Researcher: The target is a phage tail assembly protein from Bacteroides, possibly just one domain of it: MNKVILYGKEYPNRVTMGAMIDFKRETGKDVNEIGADMELLTMFMFCCVRSACRADEVTFDLGFERFADGIDLSEFNRFQESMATGGEDGSKKKGQERKL

The starting design is a 69-residue minibinder: LFEYLRSFPANSLQTRTLRFSFMIRLALLRDEARAIRRNGGSEAALEAVARRVDQVLREYREEYEQITN

How does it sit on the target?

Modeller: All structures and binding outcomes here are computer predictions, not measurements. The binder lies mainly along its second helix. Its F20 and I24 meet a hydrophobic patch that includes target L41, F44, F76, F79 and M83. Binder T17, L18 and S21 rest against the target's stretch from I34 to L41, while R25 hydrogen-bonds to target N32. From the first helix, F2 touches target A84.

Researcher: Taking that as the parent sequence, is F to L at position 2, with A to R at position 10, favourable or unfavourable for binding?

Modeller: Unfavourable, by prediction. Binder L2 still touches target A84, and loop position 10 has no steady contact either way. However, the pose shifts and binder T17 loses target M38. Either mutation could be responsible.

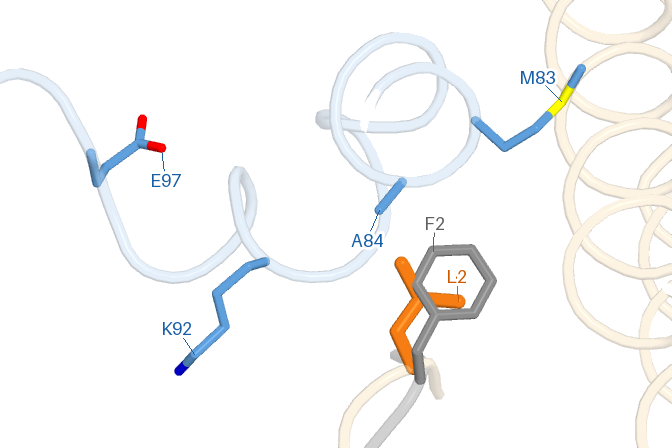
F to L at binder position 2 near target M83 and A84, with the old side chain gray, the new one orange and target residues blue. Only one of the repeated predictions is pictured each time, with dashes for its possible hydrogen bonds; some don't hold up in repeat predictions, and the text doesn't count them.

Researcher: Could F to Y at position 20 cost the binder some of its grip?

Modeller: No, the predicted grip stays about the same. Tyrosine keeps the ring's contacts with target L41, M45, F76, F79 and Q80 and adds M83, while binder I24 gains target V31. The patch seems to tolerate a hydroxyl without rewarding it.

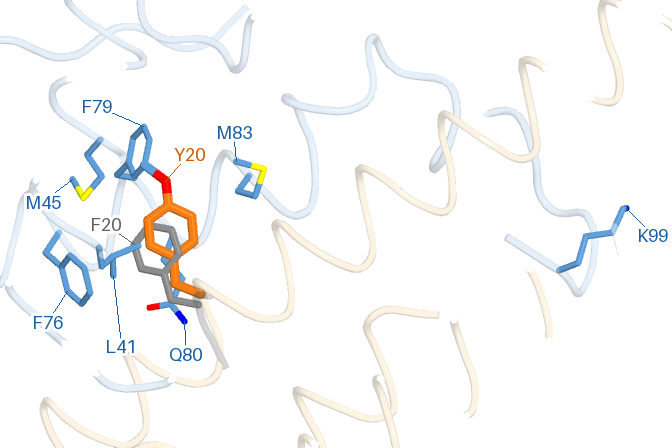
F to Y at position 20, with target L41, M45, F76, F79, Q80 and M83.

Researcher: Is F to M at position 2 harmful or helpful to the complex?

Modeller: Neither; it is modelled as roughly neutral. The methionine gives up target A84 and only grazes M83, so that first-helix contact appears dispensable.

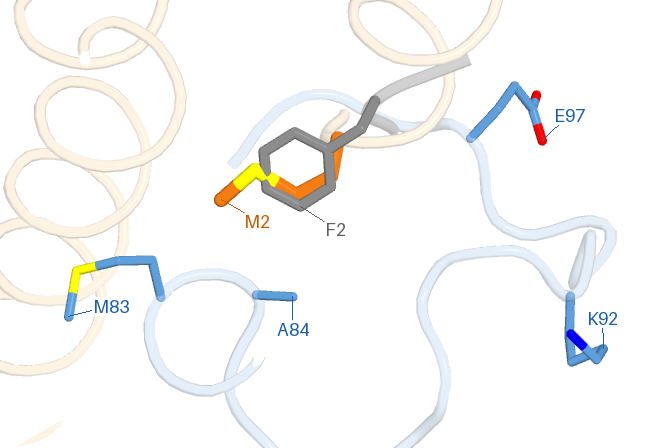
F to M at position 2, with target M83 and A84.

Researcher: Does R to H at position 19, with L to Q at position 28, improve binding, or is it a liability?

Modeller: It's a predicted liability. Binder H19 hydrogen-bonds to target Q80, which the arginine only brushed. But where L28 rested against target M20, the polar glutamine just skims M20 and V31, and the pose moves. Losing that hydrophobic contact may outweigh the new bond, though the mutations aren't separated.

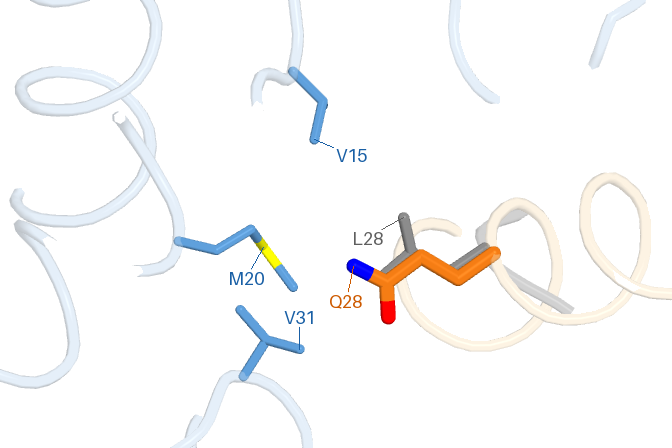
L to Q at position 28, with target V15, M20 and V31.

Researcher: Rate R to N at position 19, with R to W at position 30, as positive, negative or null for affinity.

Modeller: Negative, the model predicts. Position 19 stays in faint contact with target Q80. Binder R30 hydrogen-bonded to the backbone of target M83, whereas tryptophan leans on E88 instead. The pose shifts, and binder F20 gains M83. The lost bond is a plausible cause, but position 19 may contribute.

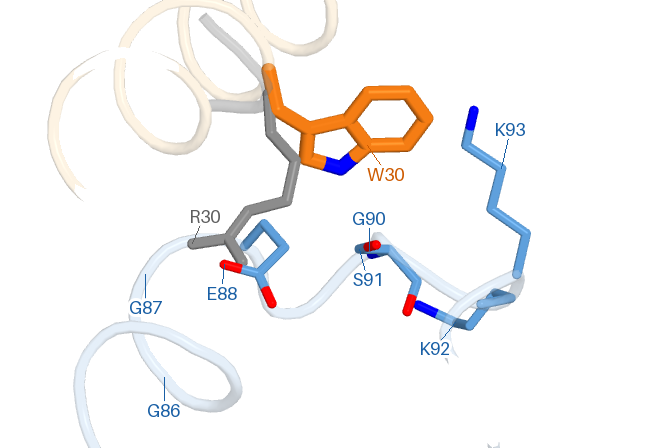
R to W at position 30, with target G86, G87 and E88.

Researcher: State whether R to M at position 34, with I to N at position 67, is favourable or unfavourable.

Modeller: It is computed to be unfavourable. Methionine removes a positive charge close to target K93 and makes no steady contact. Position 67, in the third helix, only grazes target A36 before and after. Relieving a like-charge pairing would normally help, so the contacts don't explain this.

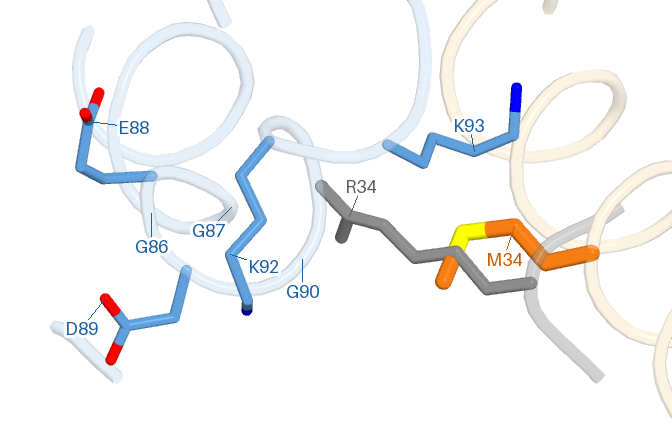
R to M at position 34, with target G86, G87, E88 and K93.

Researcher: Could F to H at position 20, with L to H at position 28, loosen the grip?

Modeller: Yes, the predicted grip loosens drastically, and the mutant has no reliable placement. Binder F20 lay in the hydrophobic patch and L28 against target M20. Putting polar rings at both sites probably suits those greasy surfaces poorly, though I can't divide the blame.

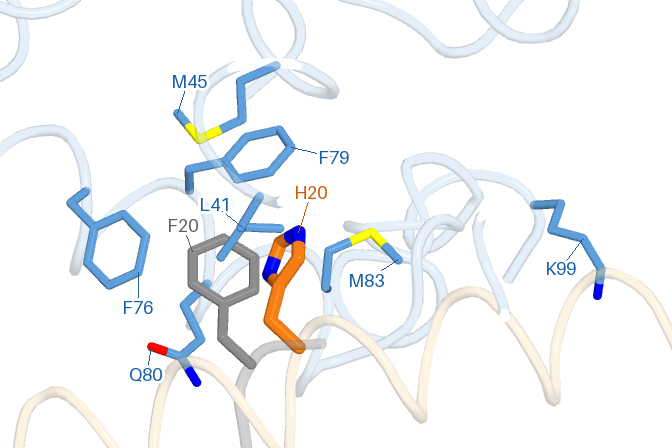
F to H at position 20, with target L41, M45, F76 and F79.

Researcher: Is R to Q at position 16, with L to K at position 18, harmful or helpful?

Modeller: Very harmful in the prediction, which no longer settles on a binding mode. Binder R16 only brushed target L73, while L18 covered G35 and A36. A charged lysine seems a poor match for that small, nonpolar surface, although the glutamine could matter too.

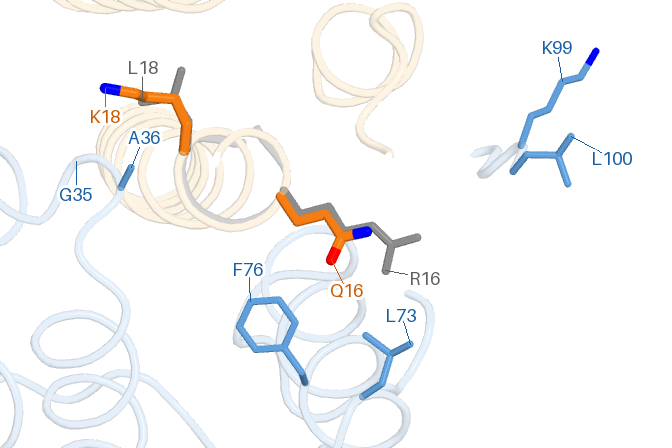
L to K at position 18 and R to Q at position 16, with target G35, A36, L73 and F76.

Researcher: Does T to K at position 17 improve binding, or is it a liability?

Modeller: It's a severe predicted liability, leaving no dependable pose. Binder T17 nestles among target A36, D37, M38 and L41. Lysine might seem a good partner for D37, but the site is probably too snug for a long, charged side chain.

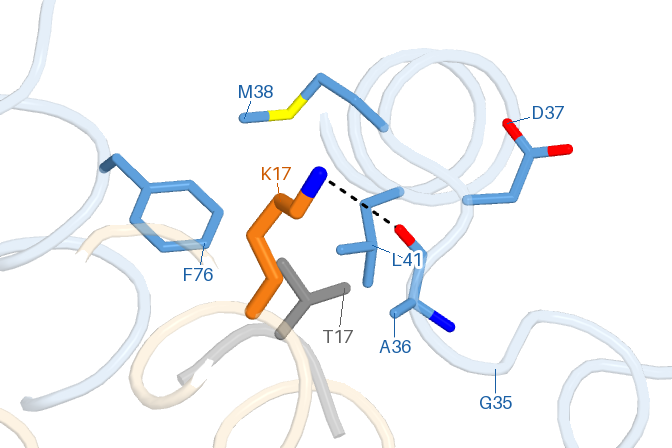
T to K at position 17, with target A36, D37, M38 and L41.

Researcher: How would you rate F to A at position 20 for affinity?

Modeller: Null, most likely, on the model's estimate. Alanine keeps target L41, F76 and Q80 but loses M45 and F79, and binder M23 loses target A84. Meanwhile binder I24 picks up F79, A27 reaches M83, and R30 bonds to the A84 backbone. Neighbours apparently compensate, so the ring isn't essential.

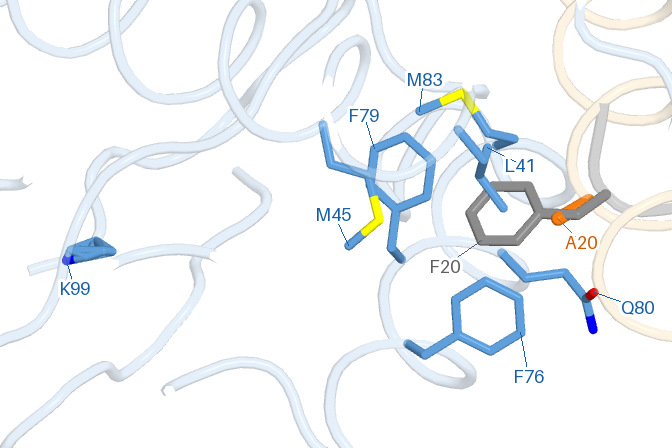
F to A at position 20, with target L41, M45, F76, F79 and Q80.

Researcher: Is I to E at position 24, with R to D at position 34, favourable or unfavourable?

Modeller: Strongly unfavourable, as predicted binding goes, with no trustworthy pose. Binder I24 lay against target F44 and M83, where burying a carboxylate should be costly. Aspartate at 34 could in principle attract target K93, but the pair's result says little about it alone.

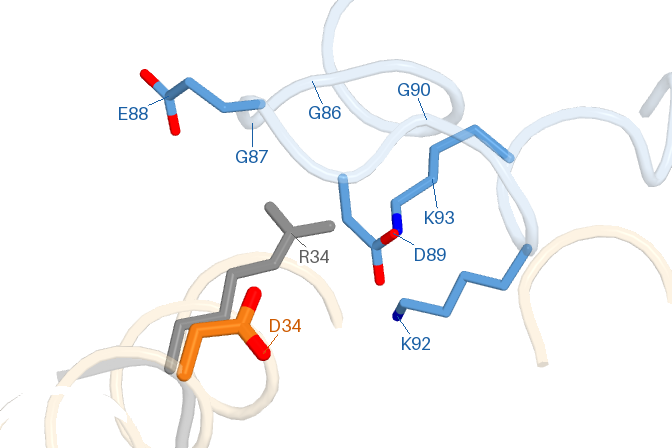
R to D at position 34, with the mutant overlaid on the parent's pose, near target E88, D89, K92 and K93.

Researcher: Could A to D at position 50, with L to N at position 57, cost some grip?

Modeller: No, the predicted grip tightens, and this mutant becomes the parent sequence. Both positions are in the third helix, and neither touches the target steadily before or after. More polar side chains may suit the binder's own surface, but the contacts don't explain the gain or say which mutation supplies it.

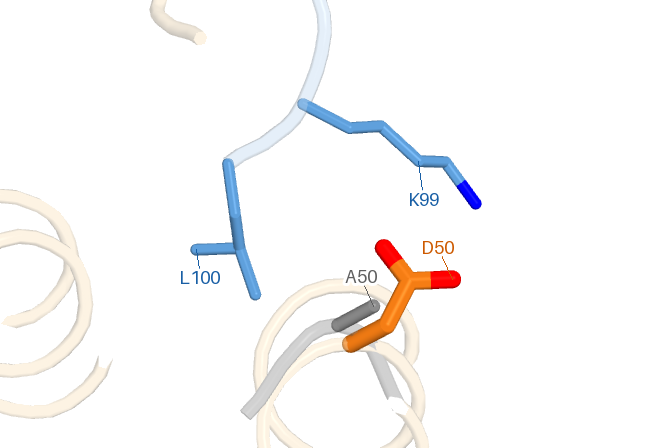
A to D at position 50, with target K99 and L100.

Researcher: Is R to K at position 6 harmful or helpful?

Modeller: Neither; the prediction is roughly neutral, so the parent sequence stands. Lysine keeps the charge in the first helix and loses only a glancing touch on target A84, which apparently matters little.

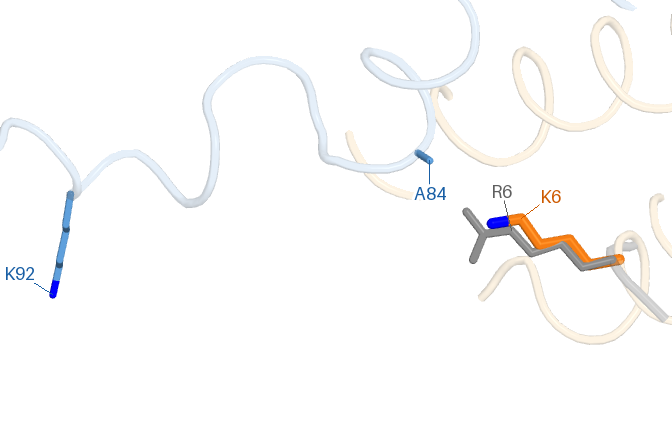
R to K at position 6, with target A84 and K92.

Researcher: Does S to F at position 21 improve binding, or is it a liability?

Modeller: It's a major liability in the model, which can't place the mutant with confidence. Binder S21 sits against target I34 and hydrogen-bonds to the G35 backbone. Phenylalanine has no hydroxyl for that bond and is probably too bulky for so close an approach.

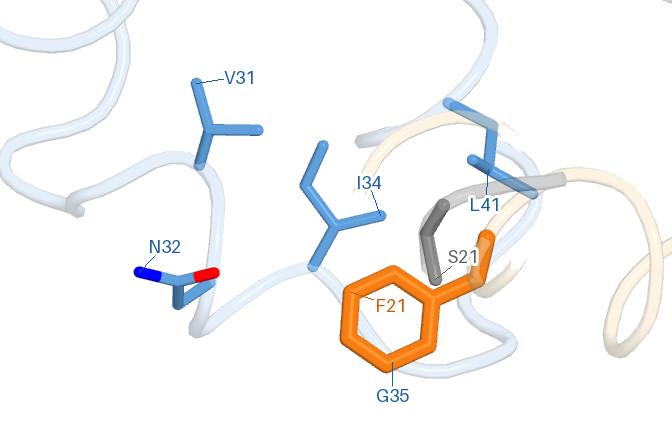
S to F at position 21, with target V31, N32, I34, G35 and L41.

Researcher: Rate L to M at position 1 as positive, negative or null.

Modeller: Positive for predicted affinity, and it is carried into the parent sequence. Neither side chain at the binder's tip makes steady target contact. Binder R34 now rests on target G87, but how this distant mutation would cause that is unclear.

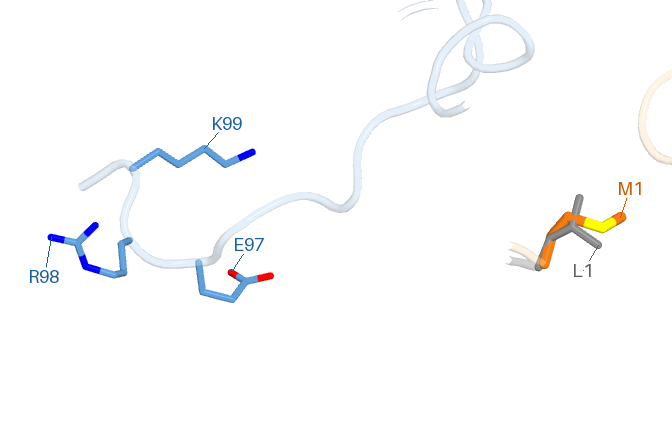
L to M at position 1, with target E97, R98 and K99.

Researcher: State whether F to I at position 2 is favourable or unfavourable.

Modeller: Unfavourable, the model says. Isoleucine still touches target A84, whereas methionine lost that contact harmlessly, so A84 doesn't explain it. Branched side chains may fit this end of the helix less well, which would also agree with the earlier leucine mutant.

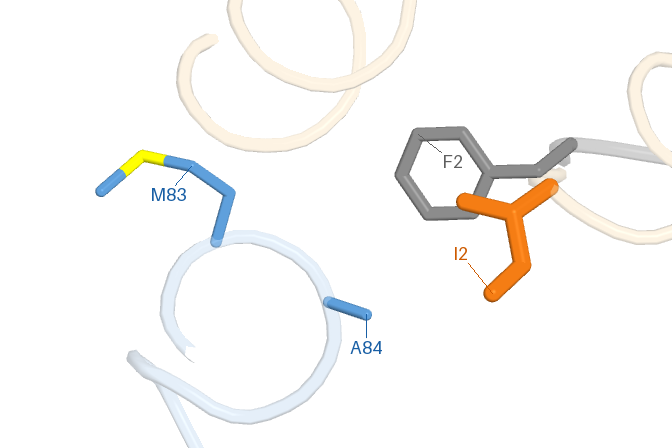
F to I at position 2, with target M83 and A84.

Researcher: Could L to I at position 18 weaken the binder's hold?

Modeller: Yes, the predicted hold weakens greatly. Isoleucine keeps target G35 but loses A36, although binder S21 gains contact with G35. The two side chains are equally large and similarly hydrophobic, so shape probably matters: branching nearer the backbone may stop isoleucine from covering the loop as leucine does.

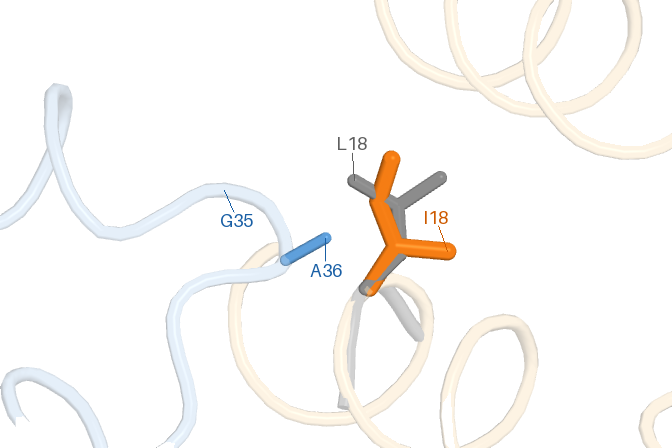
L to I at position 18, with target G35 and A36.

Researcher: Is F to L at position 20 harmful or helpful to the complex?

Modeller: Helpful, by prediction, and the parent sequence takes it on. Leucine keeps target L41, F76, F79 and Q80, giving up only M45. Since both aromatic tyrosine and tiny alanine were neutral, a mid-sized aliphatic side chain may fill the patch with less crowding than a ring.

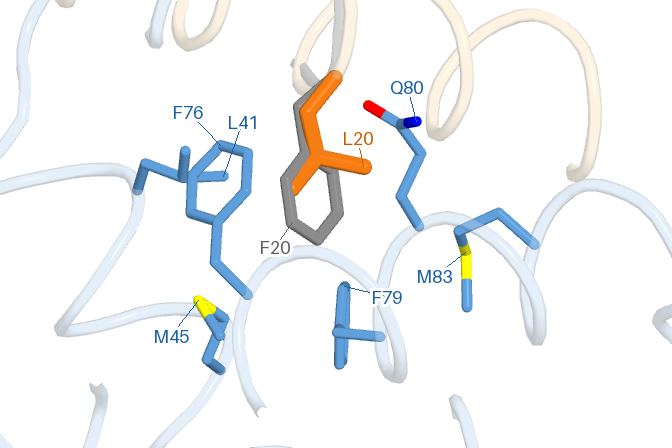
F to L at position 20, with target L41, M45, F76, F79 and Q80.

Researcher: Which design is best overall?

Modeller: That last mutant, with a confident interface and far better predicted binding than the start. It carries L to M at position 1, F to L at position 20, A to D at position 50 and L to N at position 57: MFEYLRSFPANSLQTRTLRLSFMIRLALLRDEARAIRRNGGSEAALEAVDRRVDQVNREYREEYEQITN

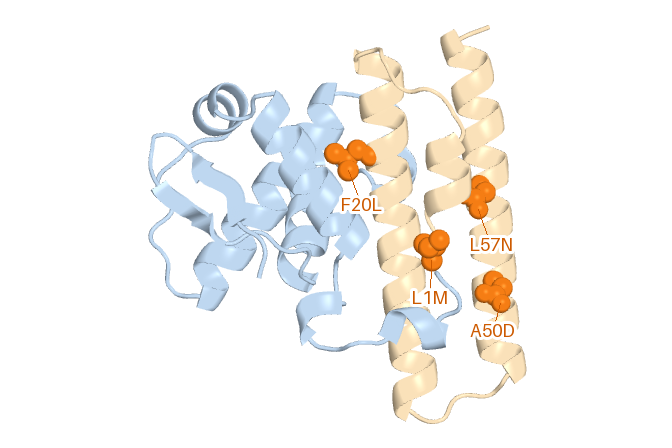
The whole final complex, with the target pale blue, the binder pale orange and the changed side chains as orange spheres.

Researcher: What does this target want from a binder?

Modeller: The predictions favour a helix with a hydrophobic face: leucine at binder position 20 against target L41, F76 and F79, isoleucine at 24 against F44, F79 and M83, and leucine at 28 against M20. The evidence for 24 and 28 comes from paired mutations.

Around the target's G35 and A36 loop, they favour an exact fit: compact threonine at 17, leucine at 18, and serine at 21 bonding to the backbone. Arginines supply polar contacts in the final model, with binder R25 bonding to target N32, R30 to the M83 and A84 backbone, R34 to the G86 backbone, and R37 forming a salt bridge with E97.

They argue against charged or strongly polar replacements on the hydrophobic face, long or bulky side chains at 17 and 21, and isoleucine at 2 or 18. Positions away from the interface can also improve predicted binding, even where the contacts offer no reason.